The target is an ABM domain-containing protein from Ewingella americana.

Target sequence: MEVRVVATVVAKPEFVKEVTDAMHQLIEHSRQELGCLQYDLHQDIDHPETFIFYERWASQEALSQHNETEHLVGFARFIEKKVARLDIKRLKKIG

Starting antibody Fv, numbered sequentially along each chain: VH: QVQLVQSGAEVKKPGASVKVSCKASGYFFQLASIHWVRQAPGQGLEWMGRIFGFQGVAKYAPRLQDRVTMTRDTSTSTVYMELSSLRSEDTAVYYCASLYGPEMYWGQGTTVTVSS VL: DVVMTQSPLSLPVTLGQPASISCKSSQSVVDANGNTHLNWFQQRPGQSPRRLIYQVSKRVPGVPDRFSGSGSGTDFTLKISRVEAEDVGVYYCLQKLNGTYLFGQGTRLEIK

Predicted structure:
């Protein structure tokens, strides 16, 4: 069963460009994963420091493998002191 | 400055359960995977399982999967490991460890003693 | 059942001399994407383990360059080019495959 993820990342203002560059690298590697159906990054039009990932994964196992990849783990370490807030929600479609 | 702080030592009787906590700080808990590893006296390391911070989905060592349960509380950045139907051979130091970059950060360990 | 076998289990070494620890897996450690998730850990007496090497040969930042890892498939080696007193402890290999992790039984390194 597909698993959908929404991840919100609020970059600190001074790190917006650096975080954005890292997010593009994350997208490139994540889209190559076998269970990745969609991995899209959005920027809030009114708050350029706020980013939202929309993700679709073929299964929970695919999402679990994603969470252990070097590109995700490396990204997490990279943004630690450059991001003010992070929220991740796992979703099922109900409408 | 990643820290993993575990709950204190436990003494249990055979057949009981034990629940060990691991509170994480210094990083985004929702991006973490938290592992549990135990070490019996004079023995090597045994991986017990792993849980993710944001989703609470766990994977367990096949040898333990019938007796171990891992949960998490995102509001307190805390992971729990519960081992049921304890036996004397479950006497060990129990570590939580977080995969976060190339380092792997370890808690201080929790001694669990199972004796009749 | 998959097993990780380390040799030797006990390794006395003269200070300043090289040391080599072998780790063999009963099944290939290469995942479906072609990646090999083989790690080496050090546990000094009375301490929690620490990771030295990940992905076979990548050194964790802060680990001295006298530590190196190599290998492929099922056979892996940790080398210490010149053993120092602080290297005393137990060394473990760890494989990750299909979301599960498995330690070798450990190699105790001592200064003779």

All structures and effects on binding described here come from computational predictions of the complex, and none has been measured.

The first step puts phenylalanine in place of L:Tyr54 (H: and L: mark the binder's heavy and light chains, and target residues have no prefix). This framework tyrosine rests against the target's Glu70. The mutation is predicted to be neutral, so the starting design remains the parent sequence, the best design so far and the one on which the next mutation is made. Phenylalanine lies against Glu70 too, which suggests that the hydroxyl adds little.

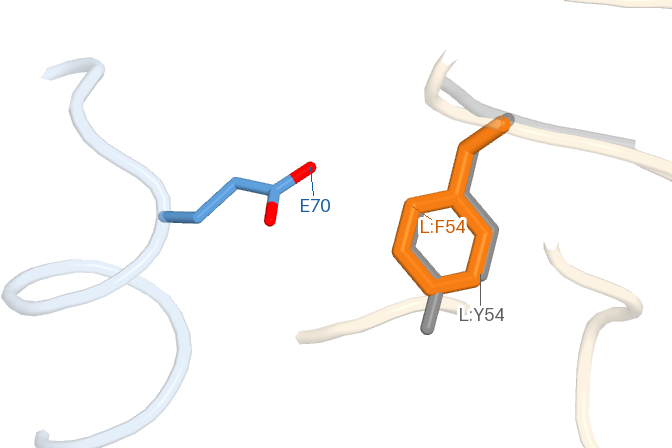
Phenylalanine in place of L:Tyr54 beside Glu70, with the old side chain in gray, the new one in orange and the target in blue. The close-ups each come from a single predicted structure, whose polar contacts are dashed; the text counts only contacts that most of the models share.

The next step tries serine in place of the same L:Tyr54, whose ring meets Glu70. Predicted affinity decreases sharply, and tyrosine stays. Serine makes no lasting contact with the target. Taken with the phenylalanine result, this points to the bulk of the ring as the useful feature, something a hydroxyl on a short side chain cannot supply.

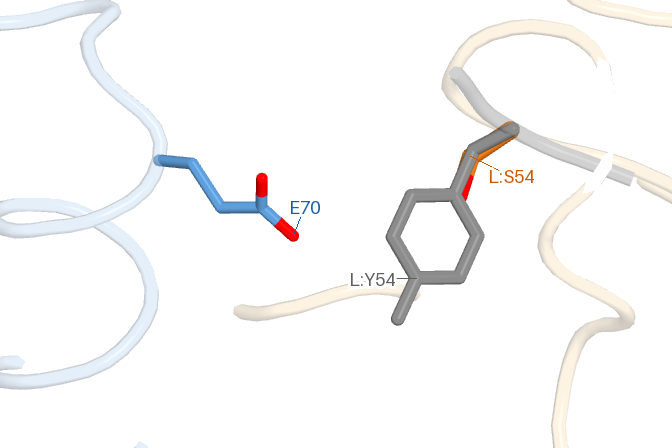
Serine in place of L:Tyr54, shown with the target's Glu70.

In CDR-H2, valine goes in place of H:Phe54, which leans on Leu63, Asn67 and Ile88. The mutation is predicted to be harmless but no improvement, and it is not kept. Valine holds on to Ile88 alone, so the ring's contacts with Leu63 and Asn67 appear dispensable.

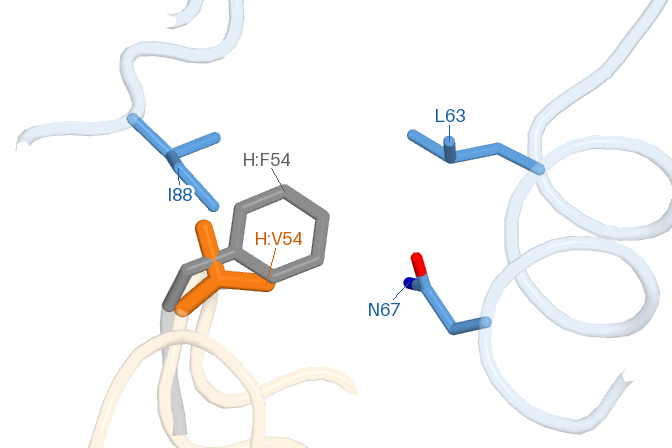
Valine in place of H:Phe54, with the target's Leu63, Asn67 and Ile88.

Serine is then tried in place of L:Lys96, a CDR-L3 residue that lies along Glu68 and forms a salt bridge with it. This is expected to hurt, and the parent sequence keeps its lysine. The binder settles into a different pose, in which the serine touches Gln32. A short, uncharged side chain cannot replace the salt bridge, which probably helps to anchor the original arrangement.

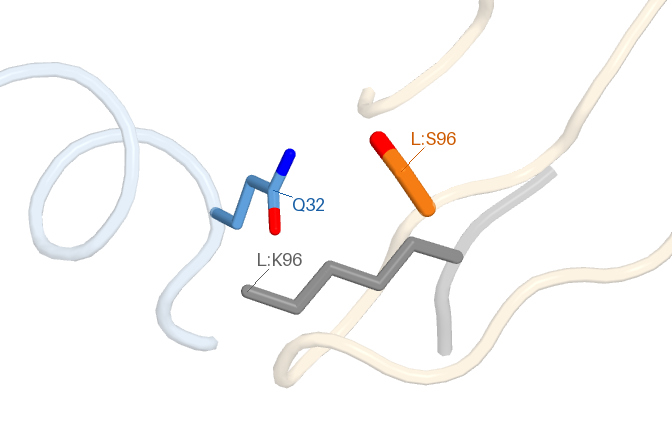
Serine in place of L:Lys96 near the target's Gln32, with the old binder overlaid on the new pose.

Back in CDR-H2, asparagine goes in place of H:Phe54, the ring that contacts Leu63, Asn67 and Ile88. Predicted affinity increases, and H:Asn54 becomes part of the parent sequence. Like valine, asparagine touches only Ile88, so the contacts do not explain why it fares better. One possibility is that a small polar amide is more comfortable than a hydrophobic group in these partly polar surroundings.

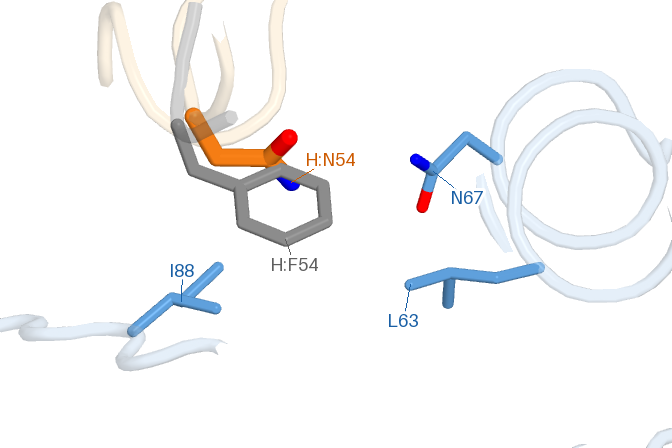
Asparagine in place of H:Phe54, with the target's Leu63, Asn67 and Ile88.

The following step places isoleucine in place of H:Ser33, a CDR-H1 residue that only grazes Glu68. The mutation is predicted to be beneficial and is carried forward. Isoleucine packs against Glu68, probably filling space that serine leaves open. Although glutamate is charged at its tip, its methylene groups offer a surface for a hydrophobic neighbor. Elsewhere, the backbone of H:Phe28 gains a hydrogen bond to Glu80, while hydrogen bonds from H:Gln55 to Arg90 and from L:Asn33 to the Leu34 backbone disappear.

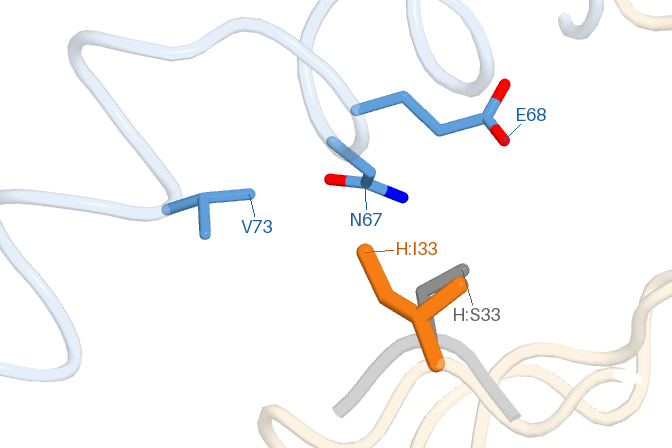
Isoleucine in place of H:Ser33, with the target's Asn67, Glu68 and Val73.

Nearby, asparagine is tried in place of H:Leu31, which sits against Ala76 and Leu86. This is predicted to be very harmful, and leucine is retained. The variant cannot be placed reliably on the target, so its contacts are unknown. Asparagine is close to leucine in size, and the likely problem is polarity: these hydrophobic side chains give an amide nothing in return for the water it must shed.

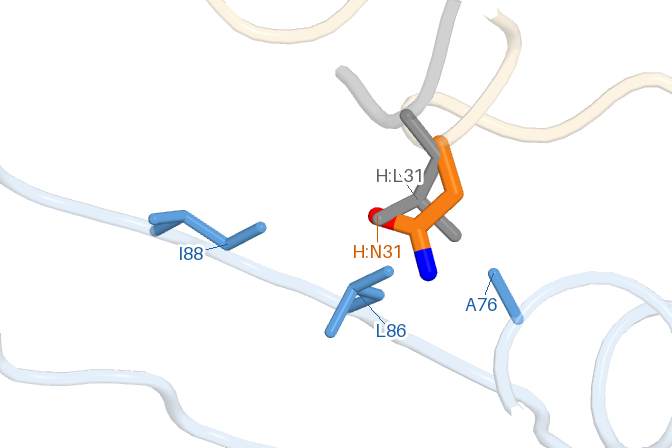
Asparagine in place of H:Leu31, with the target's Ala76, Leu86 and Ile88.

Next comes lysine in place of H:Phe52, whose ring in CDR-H2 covers Ser64, Asn67 and Glu68 on a helical stretch of the target. Predicted affinity decreases steeply, leaving the parent sequence unchanged. No trustworthy binding arrangement emerges. Lysine could in principle pair with Glu68, but a flexible, charged chain seems a poor substitute for a broad, flat ring.

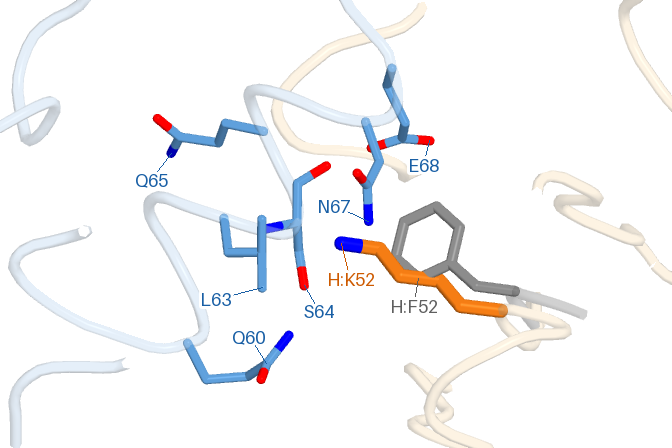
Lysine in place of H:Phe52, with the variant overlaid on the earlier design's pose and target residues including Ser64, Asn67 and Glu68.

In CDR-H1, glutamate goes in place of H:Gln30, which in the current parent sequence forms a hydrogen bond with the backbone of Leu86. Predicted affinity is essentially unchanged, and glutamine stays. Glutamate rests against Leu86 without that hydrogen bond, and the bond between the H:Phe28 backbone and Glu80 also goes. Neither bond appears decisive, though the new packing may offset their loss.

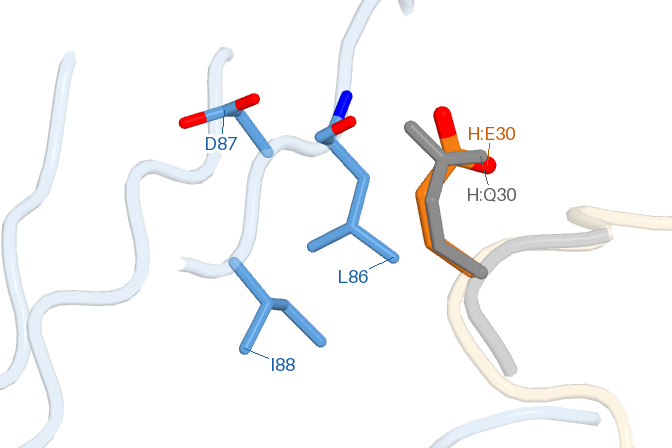
Glutamate in place of H:Gln30, with the target's Leu86, Asp87 and Ile88.

Another step puts isoleucine in place of H:Phe52, the ring over Ser64, Asn67 and Glu68. The mutation is predicted to be deleterious and is dropped. Isoleucine still reaches Ser64 and Asn67 but misses Glu68. Across the interface, H:Gln55 gains contact with Leu63 and H:Tyr100 gains a hydrogen bond to Glu80, but the H:Phe28 backbone loses its bond to Glu80. Glu70 also loses its hydrogen bond with L:Gln55 and its salt bridge with L:Lys58. A smaller, branched hydrophobic side chain apparently does only part of the ring's job and lets the binder shift.

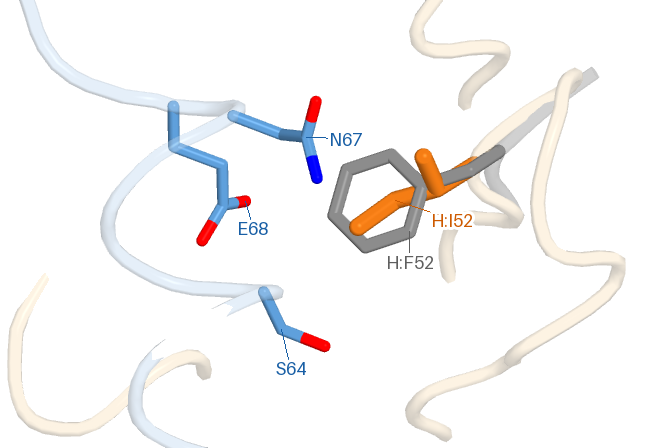
Isoleucine in place of H:Phe52, with the target's Ser64, Asn67 and Glu68.

Threonine is then tried in place of H:Phe52, facing the same Ser64, Asn67 and Glu68. It is expected to hurt a great deal and is not adopted. The position of the binder becomes uncertain. Threonine is branched like isoleucine but smaller and more polar, so it probably preserves even less of the ring's packing.

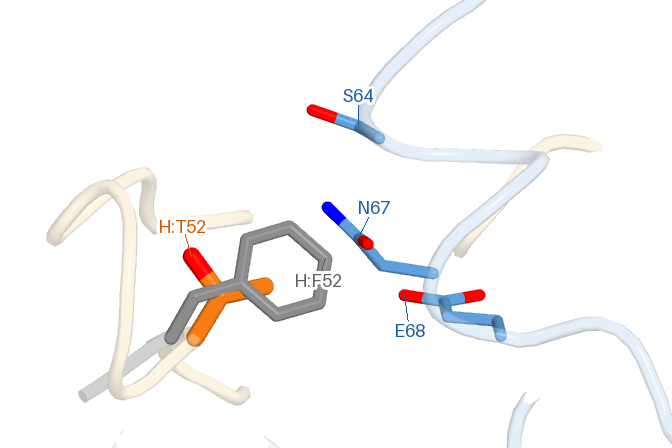
Threonine in place of H:Phe52, with the target's Ser64, Asn67 and Glu68.

Tyrosine in place of H:Phe52 adds a hydroxyl to the ring that touches Ser64, Asn67 and Glu68. The mutation is predicted to be strongly deleterious, so phenylalanine remains. There is no dependable model of this complex from which to read a cause. The hydroxyl may have no room, or may be buried without a partner. Either way, an aromatic ring alone does not seem to be enough here, whereas tyrosine and phenylalanine appear interchangeable at L:Tyr54.

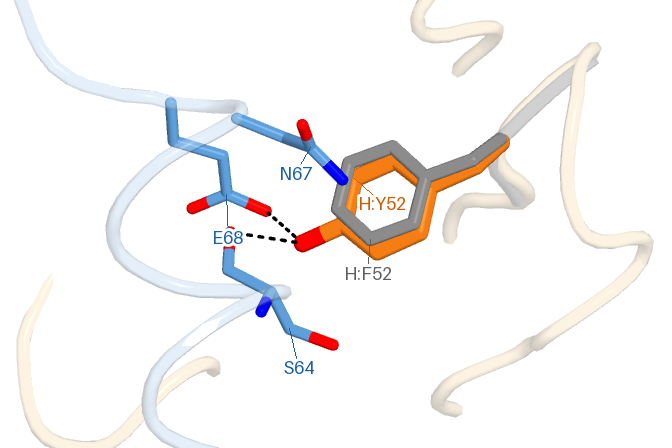
Tyrosine in place of H:Phe52, with the target's Ser64, Asn67 and Glu68.

In CDR-H3, methionine goes in place of H:Gly101, which makes only glancing contact with Val73 and Arg77. Predicted affinity decreases, and the parent sequence keeps glycine. Methionine packs against Glu70 and Val73, and its backbone forms a hydrogen bond with Arg77, so the contacts do not account for the loss. The loop may depend on glycine's small size or on the backbone shapes it allows.

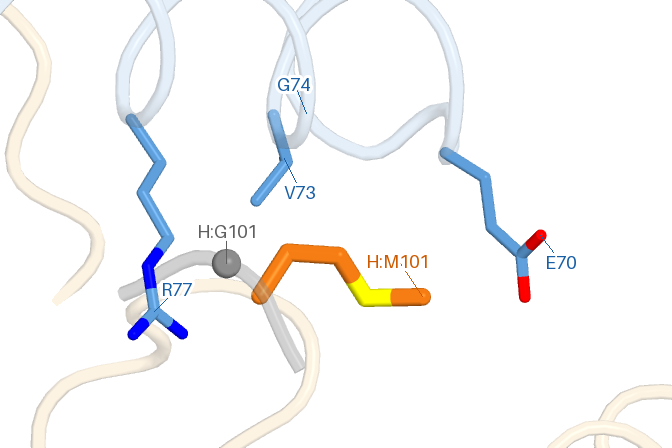
Methionine in place of H:Gly101, with the target's Glu70, Val73, Gly74 and Arg77.

Glutamate in place of H:Lys59 reverses the charge of a CDR-H2 residue that just brushes Glu61. This is predicted to be very harmful and is discarded. The glutamate has no stable contact with the target. CDR-H1 contacts also change: H:Phe28 meets Arg85 and loses its backbone bond to Glu80, while H:Gln30 trades its bond to the Leu86 backbone for one to the Ile88 backbone and packs there. The likely cause is that attraction to Glu61 turns into repulsion, since charges act on each other without close contact.

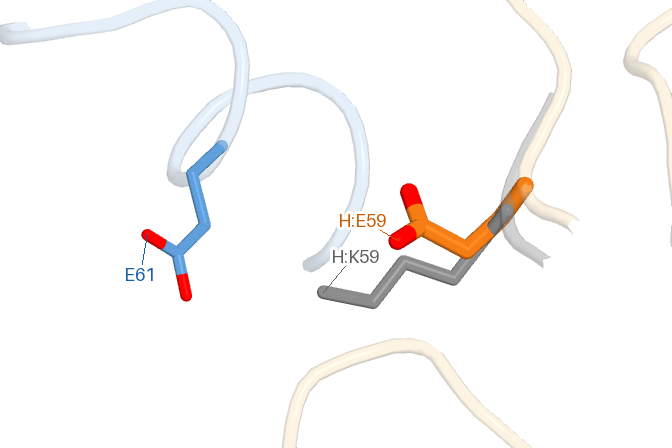
Glutamate in place of H:Lys59, shown with the target's Glu61.

In the same loop, aspartate goes in place of H:Gln55, which forms a hydrogen bond with Gln60 and lies against Arg90. The mutation is predicted to be helpful and joins the parent sequence. Aspartate gives up the bond to Gln60 but stays against Arg90 and forms a salt bridge with it, and L:Asn33 regains its hydrogen bond to the Leu34 backbone. Giving the arginine an oppositely charged partner is the most plausible source of the gain.

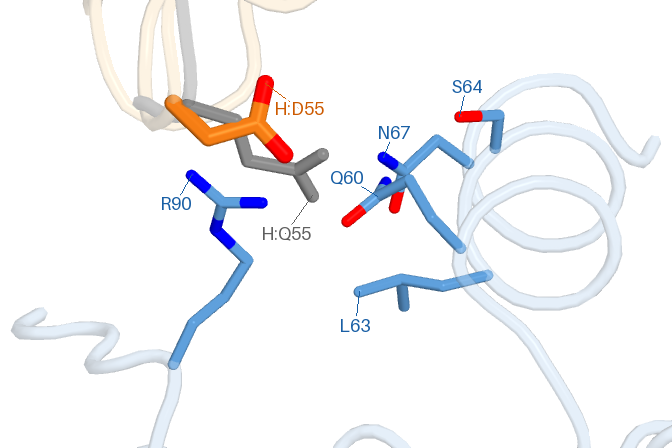
Aspartate in place of H:Gln55, with the target's Gln60, Leu63, Ser64, Asn67 and Arg90.

The best design overall carries isoleucine in place of H:Ser33, asparagine in place of H:Phe54 and aspartate in place of H:Gln55, with the light chain unchanged. Its predicted affinity increases greatly over that of the starting design, and its interface is modelled with confidence.

Final design: VH: QVQLVQSGAEVKKPGASVKVSCKASGYFFQLAIIHWVRQAPGQGLEWMGRIFGNDGVAKYAPRLQDRVTMTRDTSTSTVYMELSSLRSEDTAVYYCASLYGPEMYWGQGTTVTVSS VL: DVVMTQSPLSLPVTLGQPASISCKSSQSVVDANGNTHLNWFQQRPGQSPRRLIYQVSKRVPGVPDRFSGSGSGTDFTLKISRVEAEDVGVYYCLQKLNGTYLFGQGTRLEIK

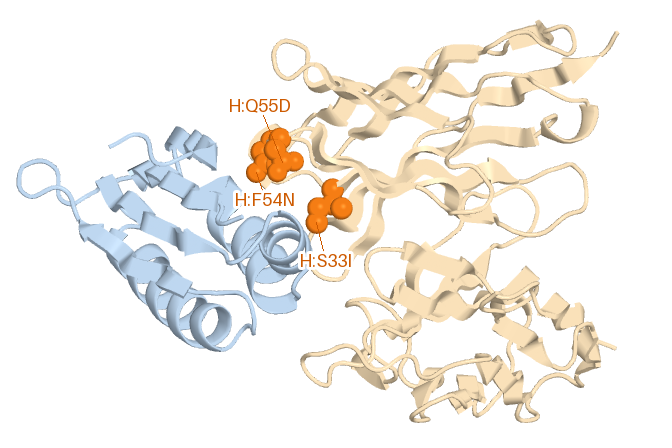
The whole final complex, with the target in pale blue, the binder in pale orange and the side chains that differ from the start as orange spheres.

For this target, the predictions favor a binder that surrounds Glu68 with both hydrophobic and polar partners. H:Phe52 and H:Ile33 supply packing, H:Arg50 and L:Lys96 form salt bridges, and L:Tyr101 adds a hydrogen bond. Phenylalanine is preferred over every replacement tried for H:Phe52. The predictions also favor a hydrophobic side chain such as H:Leu31 against Ala76 and Leu86, an aromatic ring such as L:Tyr54 against Glu70, an acidic H:Asp55 facing Arg90, and a small polar H:Asn54 next to it. In the final model, H:Phe28 covers Glu80, Val83 and Leu86, H:Leu99 meets Val73, H:Tyr100 and H:Glu103 between them engage Arg77 and Glu80, and L:Gln55 and L:Lys58 pair with Glu70. No step mutates these supporting residues, or H:Arg50 and L:Tyr101, so their roles rest on modelled contacts alone.

The predictions argue against trading H:Leu31, H:Phe52, L:Tyr54 or L:Lys96 for a small polar residue, and against an acid in place of H:Lys59, near the target's Glu61. They also caution against adding bulk just because a residue makes little contact: isoleucine in place of H:Ser33 is expected to help, but methionine in place of H:Gly101 is expected to hurt.